Interviewer: The target is a ribosomal protein S18 acetylase RimI-like enzyme from Paracoccaceae.

Its sequence is: MNVVLRHGLEPAQRRQAARLYWRAFGGKLGRVIGPEPKALAYIERVIDPRHVIAVSDANGRVLGVIGFRTREGAFVAGTRADLVAVYGRFGAFWRRLALGTLAQDLPEGMVSIDGLAVAERARGLGLGAALMRALCEEAARQGYTGVRLDVVGENLRARALYDRLGFTVTSRVDRWLTAAIFGYRTVLAMERRW

The starting minibinder is: SRSSLILYIFEAIFIIFIVENDDDDEDNDEKKRRVASLLVSLYRRFSRRHSRRLAELFRETVIDLYRAFVFMLDDKHPPFFIQ

This is the structural model for those sequences.
């Protein structure tokens, strides 16, 4: 299979990336940004192509994305106005509060991985690792000193991948309210510095 | 009891809702202080009526809600999503 890895998204790929992101994270985010039609509308509305690396087939179909966050922005990051537009004023209020429980500072010089998703039909081809390597290489070129992520402690497969790619655990986060809202219990912070 | 904890959590959320949507000329620092004061008062009422264990849980919840409120006052910061 011939694949193209590039920074950003073409306008025609925006909806595909939104669907891919939702399929990967809808189980975690569904309580807050669901139901599915509104979630897809919200994600497509707020995607920032400046904060994503995508892998596509020869026809431009998106096979995988790695979304990231810097101090300048993030892949899926909306404002109050974006949430009001999709969910109304009341719906936006409680969703902003819920999403706010996930907030944390990003240390200077770091890039955070906010979403790695590979299409089911493209799994087993090493695309996740390729996207991770591409992000680390680009972060290094841009003068960043490291990449970080948060992963559910029970996700042993993802942790093994990150370990192989040079990420190490730096802390454990146990917040009952966030866990109740999003359905997690234990979260591990991992990072790779250079 | 659990029912009481849930009611107090909704009251905390309501306090945040009222202050966040207040059309007064309060700046963000004033809003933060007002919410903090009201949430401390709410925690103290809860603590007087409930066990230490339940009061600790509510305190943790109030702290998390307050942090989320501070985040909400920033019009433009990205959400974090866990892998």
């Amino acid at each position: 299979m011939n694949v193209v890895l590039r920074h950003g998204l073409e306008p025609a790929q925006r909806r595909q990336a939104a669907r891919l992101y939702w399929r990967a994270f809808g189980g975690k985010l569904g309580r807050v940004i669901g139901p599915e039609p509104k979630a897809l509308a919200y994600i497509e509305r707020v995607i920032d192509p400046r904060h994503v690396i995508a892998v596509s087939d020869a026809n431009g179909r998106v096979l995988g994305v790695i979304g990231f966050r810097t101090r300048e922005g993030a892949f899926v990051a909306g404002t109050r106005a974006d949430l009001v537009a999709v969910y109304g004023r009341f719906g936006a209020f409680w969703r902003r509060l819920a999403l706010g429980t996930l907030a944390q500072d990003l240390p200077e010089g770091m890039v955070s991985i906010d979403g790695l998703a590979v299409a089911e039909r493209a799994r087993g081809l090493g695309l996740g690792a390729a996207l991770m390597r591409a992000l680390c290489e680009e972060a290094a070129r841009q003068g960043y000193t490291g990449v970080r992520l948060d992963v559910v402690g029970e996700n042993l497969r993802a942790r093994a991948l990150y370990d192989r790619l040079g990420f190490t655990v730096t802390s454990r986060v146990d917040r009952w309210l966030t866990a109740a809202i999003f359905g997690y219990r234990t979260v591990l912070a991992m990072e790779r510095r250079w | 009891s659990r029912s009481s904890l849930i009611l107090y959590i909704f009251e905390a959320i309501f306090i945040i809702f009222i202050v966040e949507n207040d059309d007064d000329d309060e700046d963000n620092d004033e809003k933060k202080r007002r919410v903090a004061s009201l949430l401390v008062s709410l925690y103290r009422r809860f603590s007087r009526r409930h066990s230490r264990r339940l009061a600790e849980l509510f305190r943790e919840t109030v702290i998390d809600l307050y942090r989320a409120f501070v985040f909400m006052l920033d019009d433009k910061h990205p959400p974090f999503f866990i892998q």

Designer: All structures and outcomes here come from comparing computed predictions, not from measurements.

Interviewer: What does Leu65Phe do? This leucine, in the binder's third helix, touches target Leu97 and Leu177.

Designer: The modelled interaction gets stronger, so the replacement is kept. Phenylalanine holds both contacts and adds target Thr101, probably because its larger ring fills this mostly nonpolar patch better.

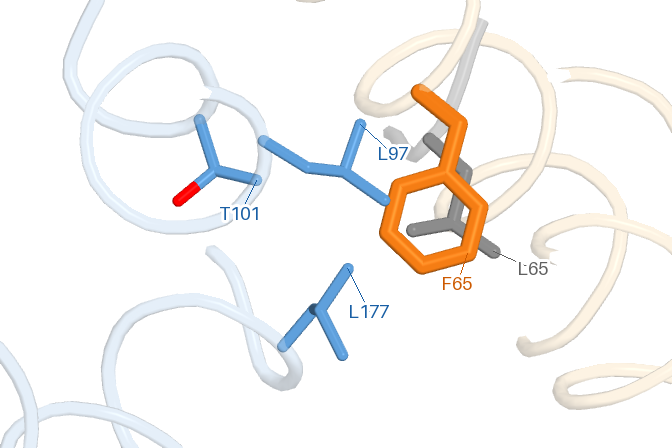
Leu65Phe, with the old side chain gray, the new one orange, and target Leu97, Thr101 and Leu177 blue. These views use one predicted model apiece and draw its polar contacts as dashes; the description keeps to bonds found in a majority of the models.

Interviewer: Next come Phe17Tyr in the first helix and His77Pro, Phe81Pro and Ile82Pro in the tail. On the target, the old residues meet Phe93, the Arg80 region, Leu102 and, faintly, Val151, respectively.

Designer: This ranks higher, and all four carry forward. Tyr17 keeps its partner. The backbones of Pro77 and Pro82 hydrogen-bond to target Arg69 and Lys28, while Pro81 meets target Leu29 and Pro82 nestles against target Val151, Tyr184 and Val187. Prolines may stiffen the tail in a fitting shape, though no single replacement can take the credit.

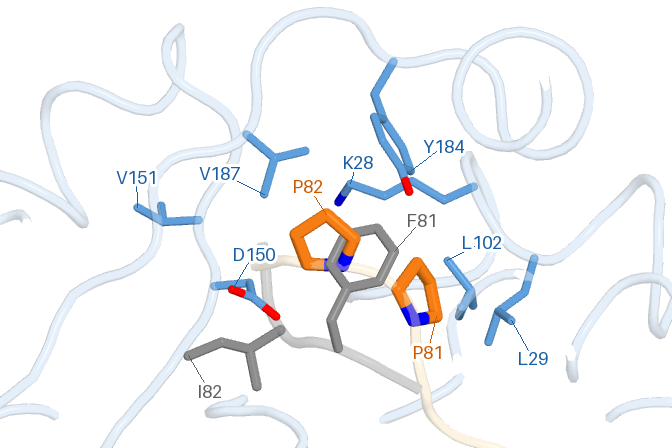
Ile82Pro and Phe81Pro with target Lys28, Leu29, Val151 and Tyr184.

Interviewer: What about Asn21Asp, Thr61Gln, Asp64Val and Asp75His? The originals make polar links to target Arg89, Trp176, Arg175 and the Arg80 backbone, respectively.

Designer: Predicted binding is far weaker, and the set is dropped. Asp21 gains a salt bridge, but the other three polar links vanish. New packing by Gln61 and Val64 apparently cannot compensate.

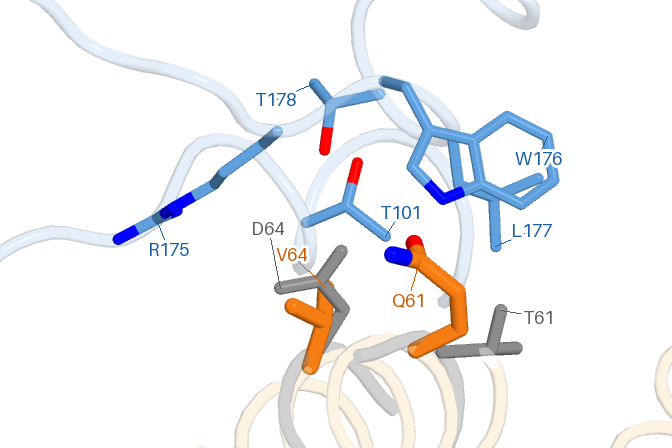
Asp64Val and Thr61Gln with target Thr101, Arg175 and Trp176.

Interviewer: And Ala68Gln, Asp75Trp and Gln83Phe? Ala68 lies against target Gly100 and Thr101, Asp75 touches target Thr79, and Gln83 hydrogen-bonds to the target's Leu116 backbone.

Designer: The design ranks far lower. Its placement is too uncertain to read contacts from, so crowding by three larger side chains is only a guess.

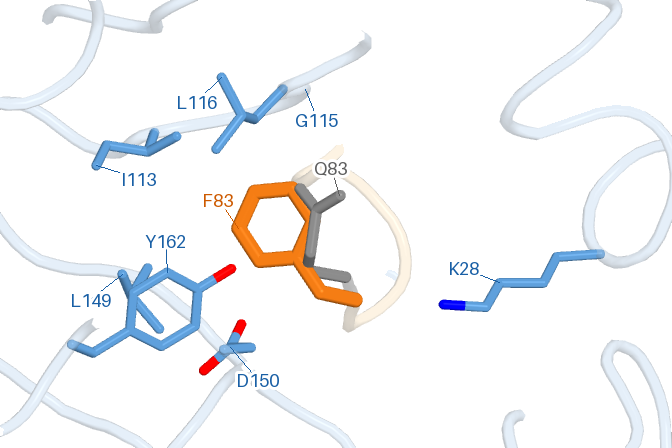
Gln83Phe with target Gly115, Leu116, Asp150 and Tyr162.

Interviewer: How do Leu7Ser, Glu30Ala, Phe65Leu and Pro81Leu fare? The first two positions lack lasting contacts, Phe65 reaches target Thr101, and Pro81 touches target Lys28, Leu29 and Leu102.

Designer: Together they are predicted to be harmful. Leu65 gives up Thr101, and Leu81 shifts to target Phe25 and Leu29. Undoing the helpful phenylalanine probably contributes, as may loosening the tail.

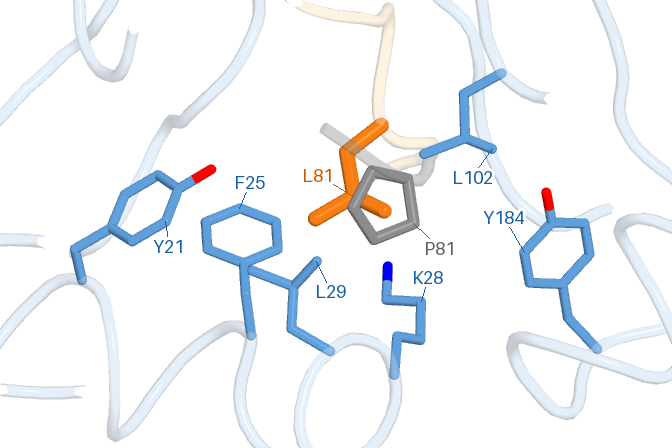
Pro81Leu with target Phe25, Lys28, Leu29 and Leu102.

Interviewer: Then Ser47Ala, Phe71Ile and Phe80Gln? Ser47 has no stable partner, Phe71 touches target Ala103, and Phe80 sits among target Tyr21, Phe25, Leu29 and Val76.

Designer: This is predicted to bind more tightly and becomes the best design so far. Ile71 keeps its contact. Gln80 hydrogen-bonds to target Tyr21 and meets target Asp114, while binder Gln83 gains a hydrogen bond to target Tyr162. An amide may suit this partly polar site, but its effect is not isolated.

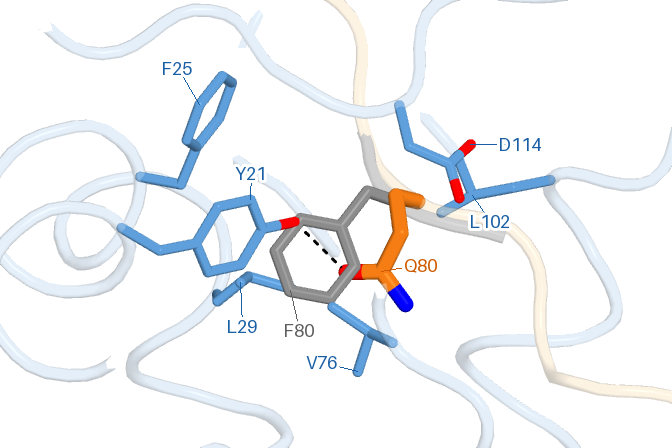
Phe80Gln with target Tyr21, Val76 and Asp114.

Interviewer: What of Tyr17Arg, Glu60Phe and Gln83Glu? Tyr17 touches target Phe93, Glu60 hydrogen-bonds to the target's Trp176 backbone, and Gln83 bonds with target Leu116, Asp150 and Tyr162.

Designer: The modelled interaction gets weaker. Arg17 keeps its partner, Phe60 only grazes Trp176, and Glu83 loses the Tyr162 hydrogen bond. Placing a negative charge near target Asp150 may also be costly.

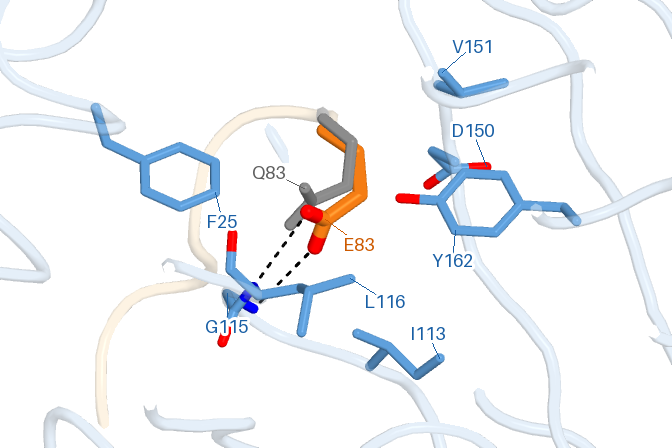
Gln83Glu with target Leu116, Asp150 and Tyr162.

Interviewer: Consider Ile71Val, Gln80Phe and Pro81Leu, where the old residues' target partners include Ala103, Tyr21 and Leu102, respectively.

Designer: They are predicted to weaken binding greatly. Val71 keeps its contact, but Phe80 swings away toward target Arg69 and Gln104, and Leu81 leaves target Lys28 and Leu102. Both designs containing Leu81 rank lower, suggesting that proline helps position the tail.

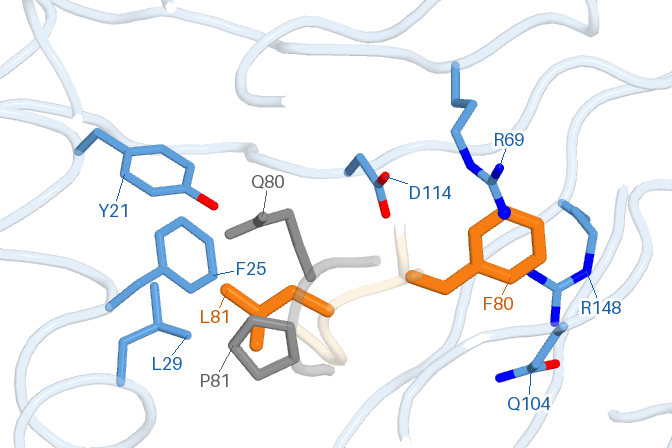
Gln80Phe and Pro81Leu with target Tyr21, Leu29, Arg69 and Gln104.

Interviewer: What happens with Ile9Val, Lys76Arg and Gln80Met? On the target, Ile9 touches Trp176, Lys76 brushes Gly78, and Gln80 hydrogen-bonds to Tyr21.

Designer: The ranking hardly moves, so the best design so far stays. Val9 and Arg76 keep those contacts. Met80 rests against target Tyr21, Leu29 and Val76, perhaps making up for the hydrogen bond with nonpolar packing.

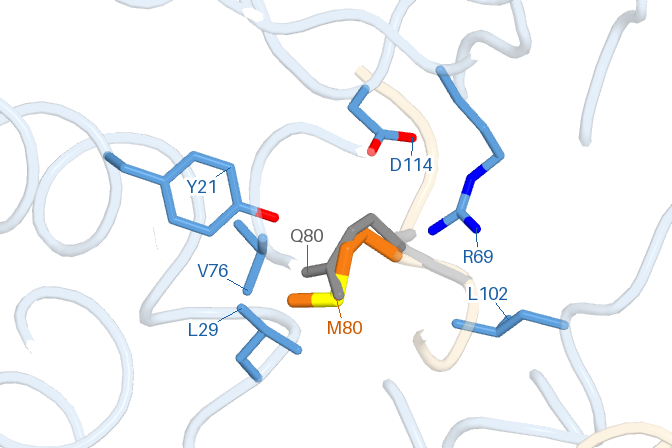
Gln80Met with target Tyr21, Leu29 and Val76.

Interviewer: And Ile9Met, Glu20Leu, Ile71His and Pro79Leu? Ile9 touches target Trp176, Glu20 forms a salt bridge with target Arg96, and Ile71 and Pro79 share target Ala103.

Designer: That combination ranks lower. Met9 keeps its partner, Leu20 trades the salt bridge for target Phe93, His71 disengages, and Leu79 shifts from target Gly100 toward target Arg69. Binder Pro77 loses its Arg69 bond, so a displaced tail may share the blame.

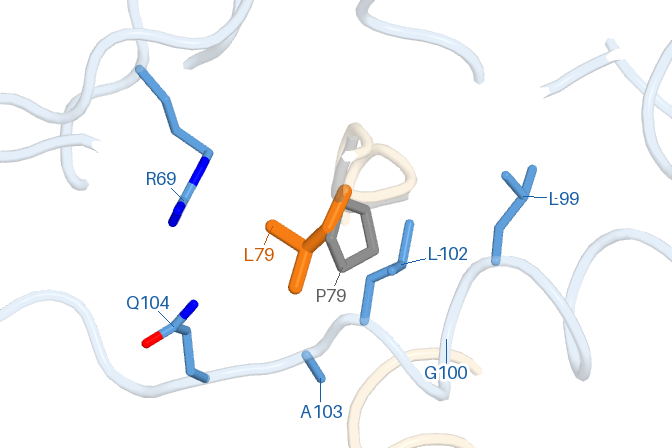
Pro79Leu with target Arg69, Gly100, Leu102 and Ala103.

Interviewer: How about Asp64Asn, Arg67Tyr and Asp75Lys? Asp64 pairs with target Arg175, Arg67 puts a like charge near it, and Asp75 bonds to the target's Arg80 backbone.

Designer: The modelled interaction gets much weaker. Asn64 hydrogen-bonds to target Thr178 instead, while Tyr67 and Lys75 find no lasting partners. Losing two acids near target arginines probably outweighs any relief from repulsion.

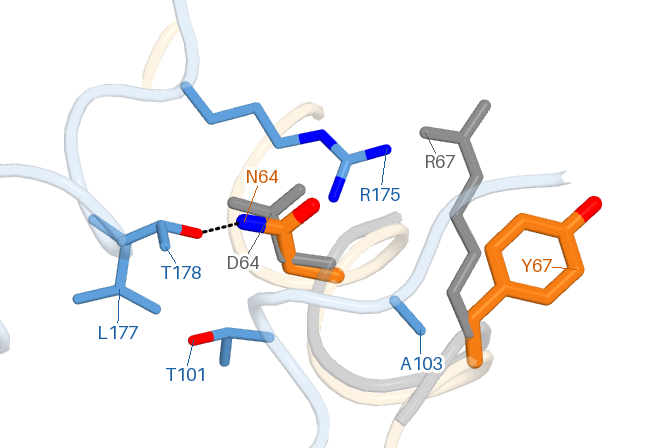
Asp64Asn and Arg67Tyr with target Thr101, Arg175 and Thr178.

Interviewer: Next are Glu60Ser, Met72Phe and Pro78Val. Glu60 holds target Trp176, Met72 lies across target Phe93, Arg96 and Leu97, and Pro78's backbone bonds to target Arg69.

Designer: This is predicted to bind far more weakly. Ser60 scarcely reaches Trp176, Phe72 turns toward target Arg80 and Leu83, and Val78 bonds to target Gly78 instead. Binder Asp75 loses its contacts, possibly displaced by the new ring.

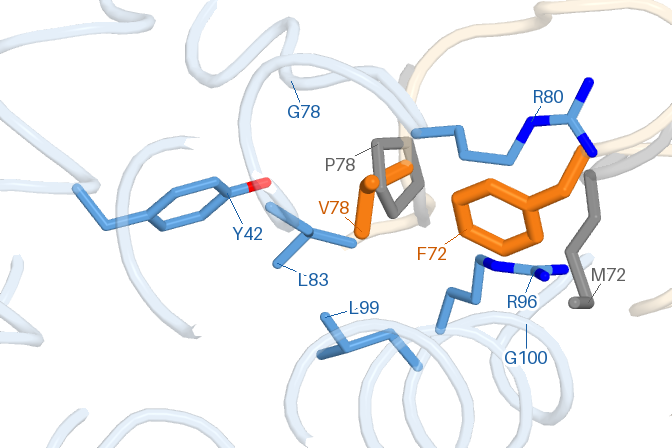
Pro78Val and Met72Phe with target Gly78, Arg80, Leu83 and Arg96.

Interviewer: What does Glu60Met do alone, given that glutamate both touches target Trp176 and bonds to its backbone?

Designer: It is predicted to be harmless, though with no gain it is not kept. Methionine still lies against Trp176, which suggests that the hydrogen bond is dispensable when packing remains.

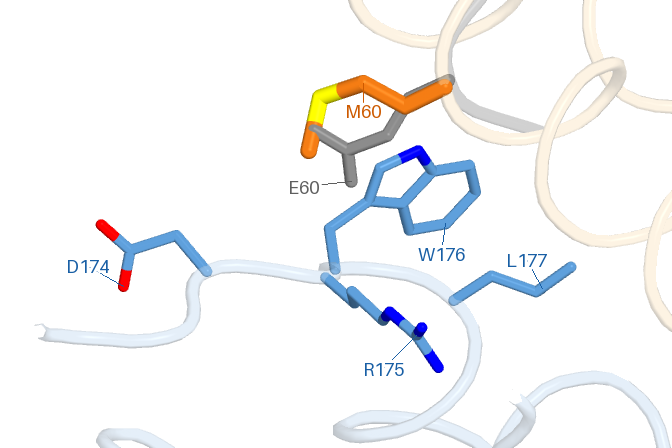
Glu60Met with target Arg175, Trp176 and Leu177.

Interviewer: And Ile9Val, Glu60Trp, Pro79Val and Pro82Met? The first two originals touch target Trp176, Pro79 meets target Gly100, Leu102 and Ala103, and Pro82 occupies the pocket around target Val151.

Designer: The design ranks much lower. Val9 holds on, but Trp60 loses contact and Val79 leaves Gly100 and Leu102. Met82 retains packing only with target Asp150. The tail seems to fit poorly without these prolines.

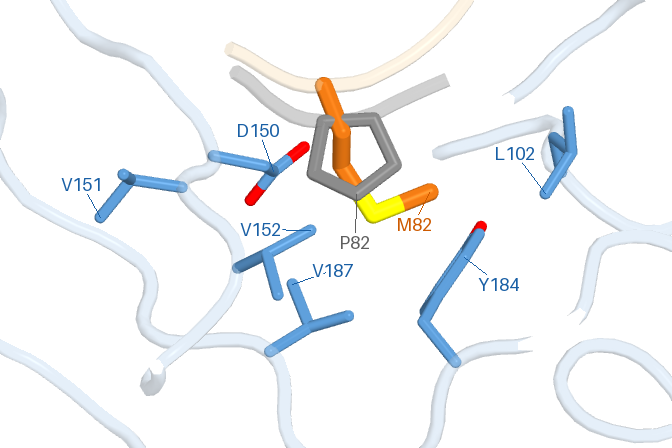
Pro82Met with target Asp150, Val151, Tyr184 and Val187.

Interviewer: What about Leu7Ser, Glu20Tyr and Gln80Met? Leu7 has no regular partner, Glu20 pairs with target Arg96, and Gln80 bonds to target Tyr21.

Designer: Predicted binding is about unchanged, and none is adopted. Tyr20 hydrogen-bonds to Arg96 and touches target Phe93, plausibly standing in for the salt bridge. Met80 again settles against target Tyr21 and Val76.

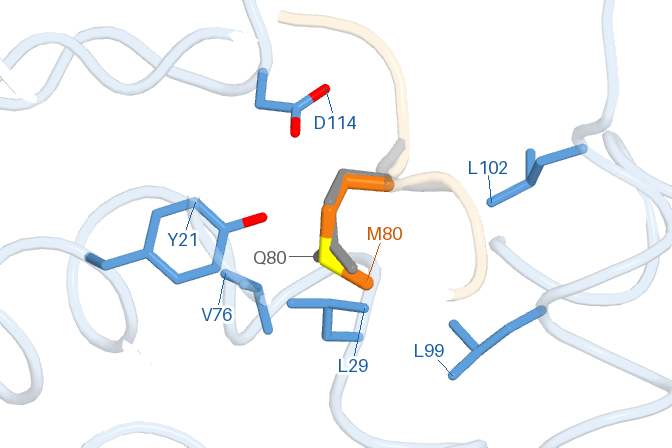
Gln80Met with target Tyr21, Val76 and Leu99.

Interviewer: Take Glu60Asp, Ile71Val and Pro82Gly. The old residues contact the target's Trp176, Ala103 and Val151 pocket, respectively.

Designer: These are predicted to be very harmful. Asp60 falls out of contact, Val71 only skims the surface, and Gly82 keeps the backbone bond to target Lys28 but none of the packing. Each is probably too small for its site, though their effects cannot be separated.

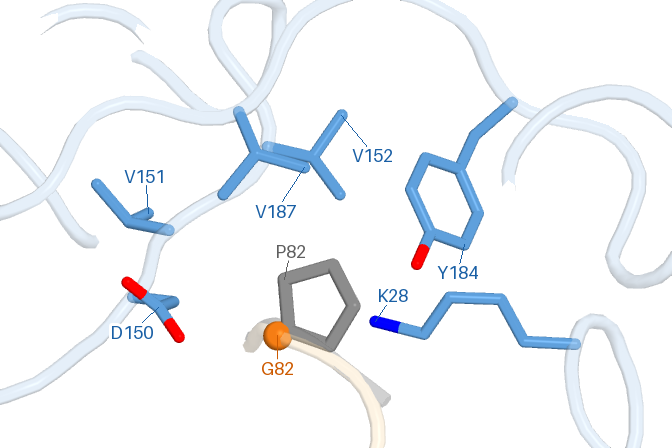
Pro82Gly with target Lys28, Val151, Tyr184 and Val187.

Interviewer: How do Glu60Tyr, Met72Tyr, Pro79Phe and Gln80Trp fare? The present residues' target partners include Trp176, Phe93, Gly100 and Tyr21, in that order.

Designer: They are predicted to weaken binding sharply. Tyr60 disengages, Tyr72 turns toward target Arg80, Phe79 meets target Arg69, and Trp80 reaches target Ile33. Both tail backbone bonds to Arg69 disappear, suggesting that the bulky rings push the tail out of place.

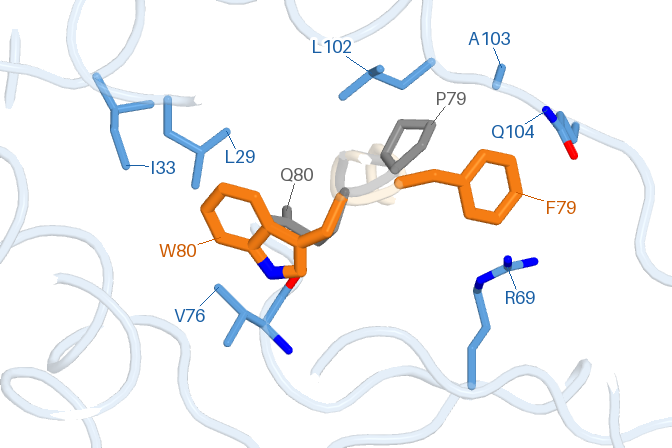
Gln80Trp and Pro79Phe with target Leu29, Ile33, Arg69 and Gln104.

Interviewer: Which design is best overall?

Designer: The one carrying Phe17Tyr, Ser47Ala, Leu65Phe, Phe71Ile, His77Pro, Phe80Gln, Phe81Pro and Ile82Pro. It ranks far higher than the start, with a confidently predicted interface.

Its sequence is: SRSSLILYIFEAIFIIYIVENDDDDEDNDEKKRRVASLLVSLYRRFARRHSRRLAELFRETVIDFYRAFVIMLDDKPPPQPPQ

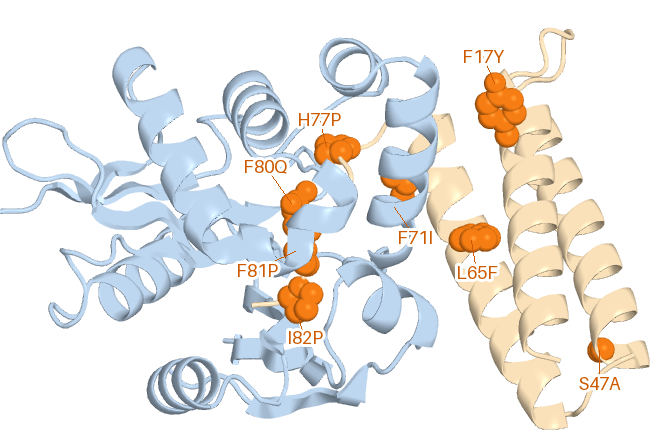
The final complex, with the target pale blue, the binder pale orange and the replaced side chains as orange spheres.

Interviewer: So what does this target want from a binder?

Designer: The predictions favor nonpolar helix faces against target Phe93, Leu97, Trp176 and Leu177. On the binder, that means an aromatic Phe65, the only gain shown in isolation, a flexible Met72, and a long, flexible glutamate or methionine at 60. They also favor keeping Asp64 and Asp75 near target Arg175 and Arg80.

In the tail, they favor prolines at 77 to 79, 81 and 82, with backbone bonds to target Arg69 and Lys28. Glutamine or methionine suits position 80, and neutral Gln83 supplies hydrogen bonds beside target Asp150.

Designs that remove those prolines or aspartates, or put aromatic rings at 60 or 72, or shorten the side chain at 60, rank lower. Those changes look worth avoiding, although the evidence comes from combined replacements.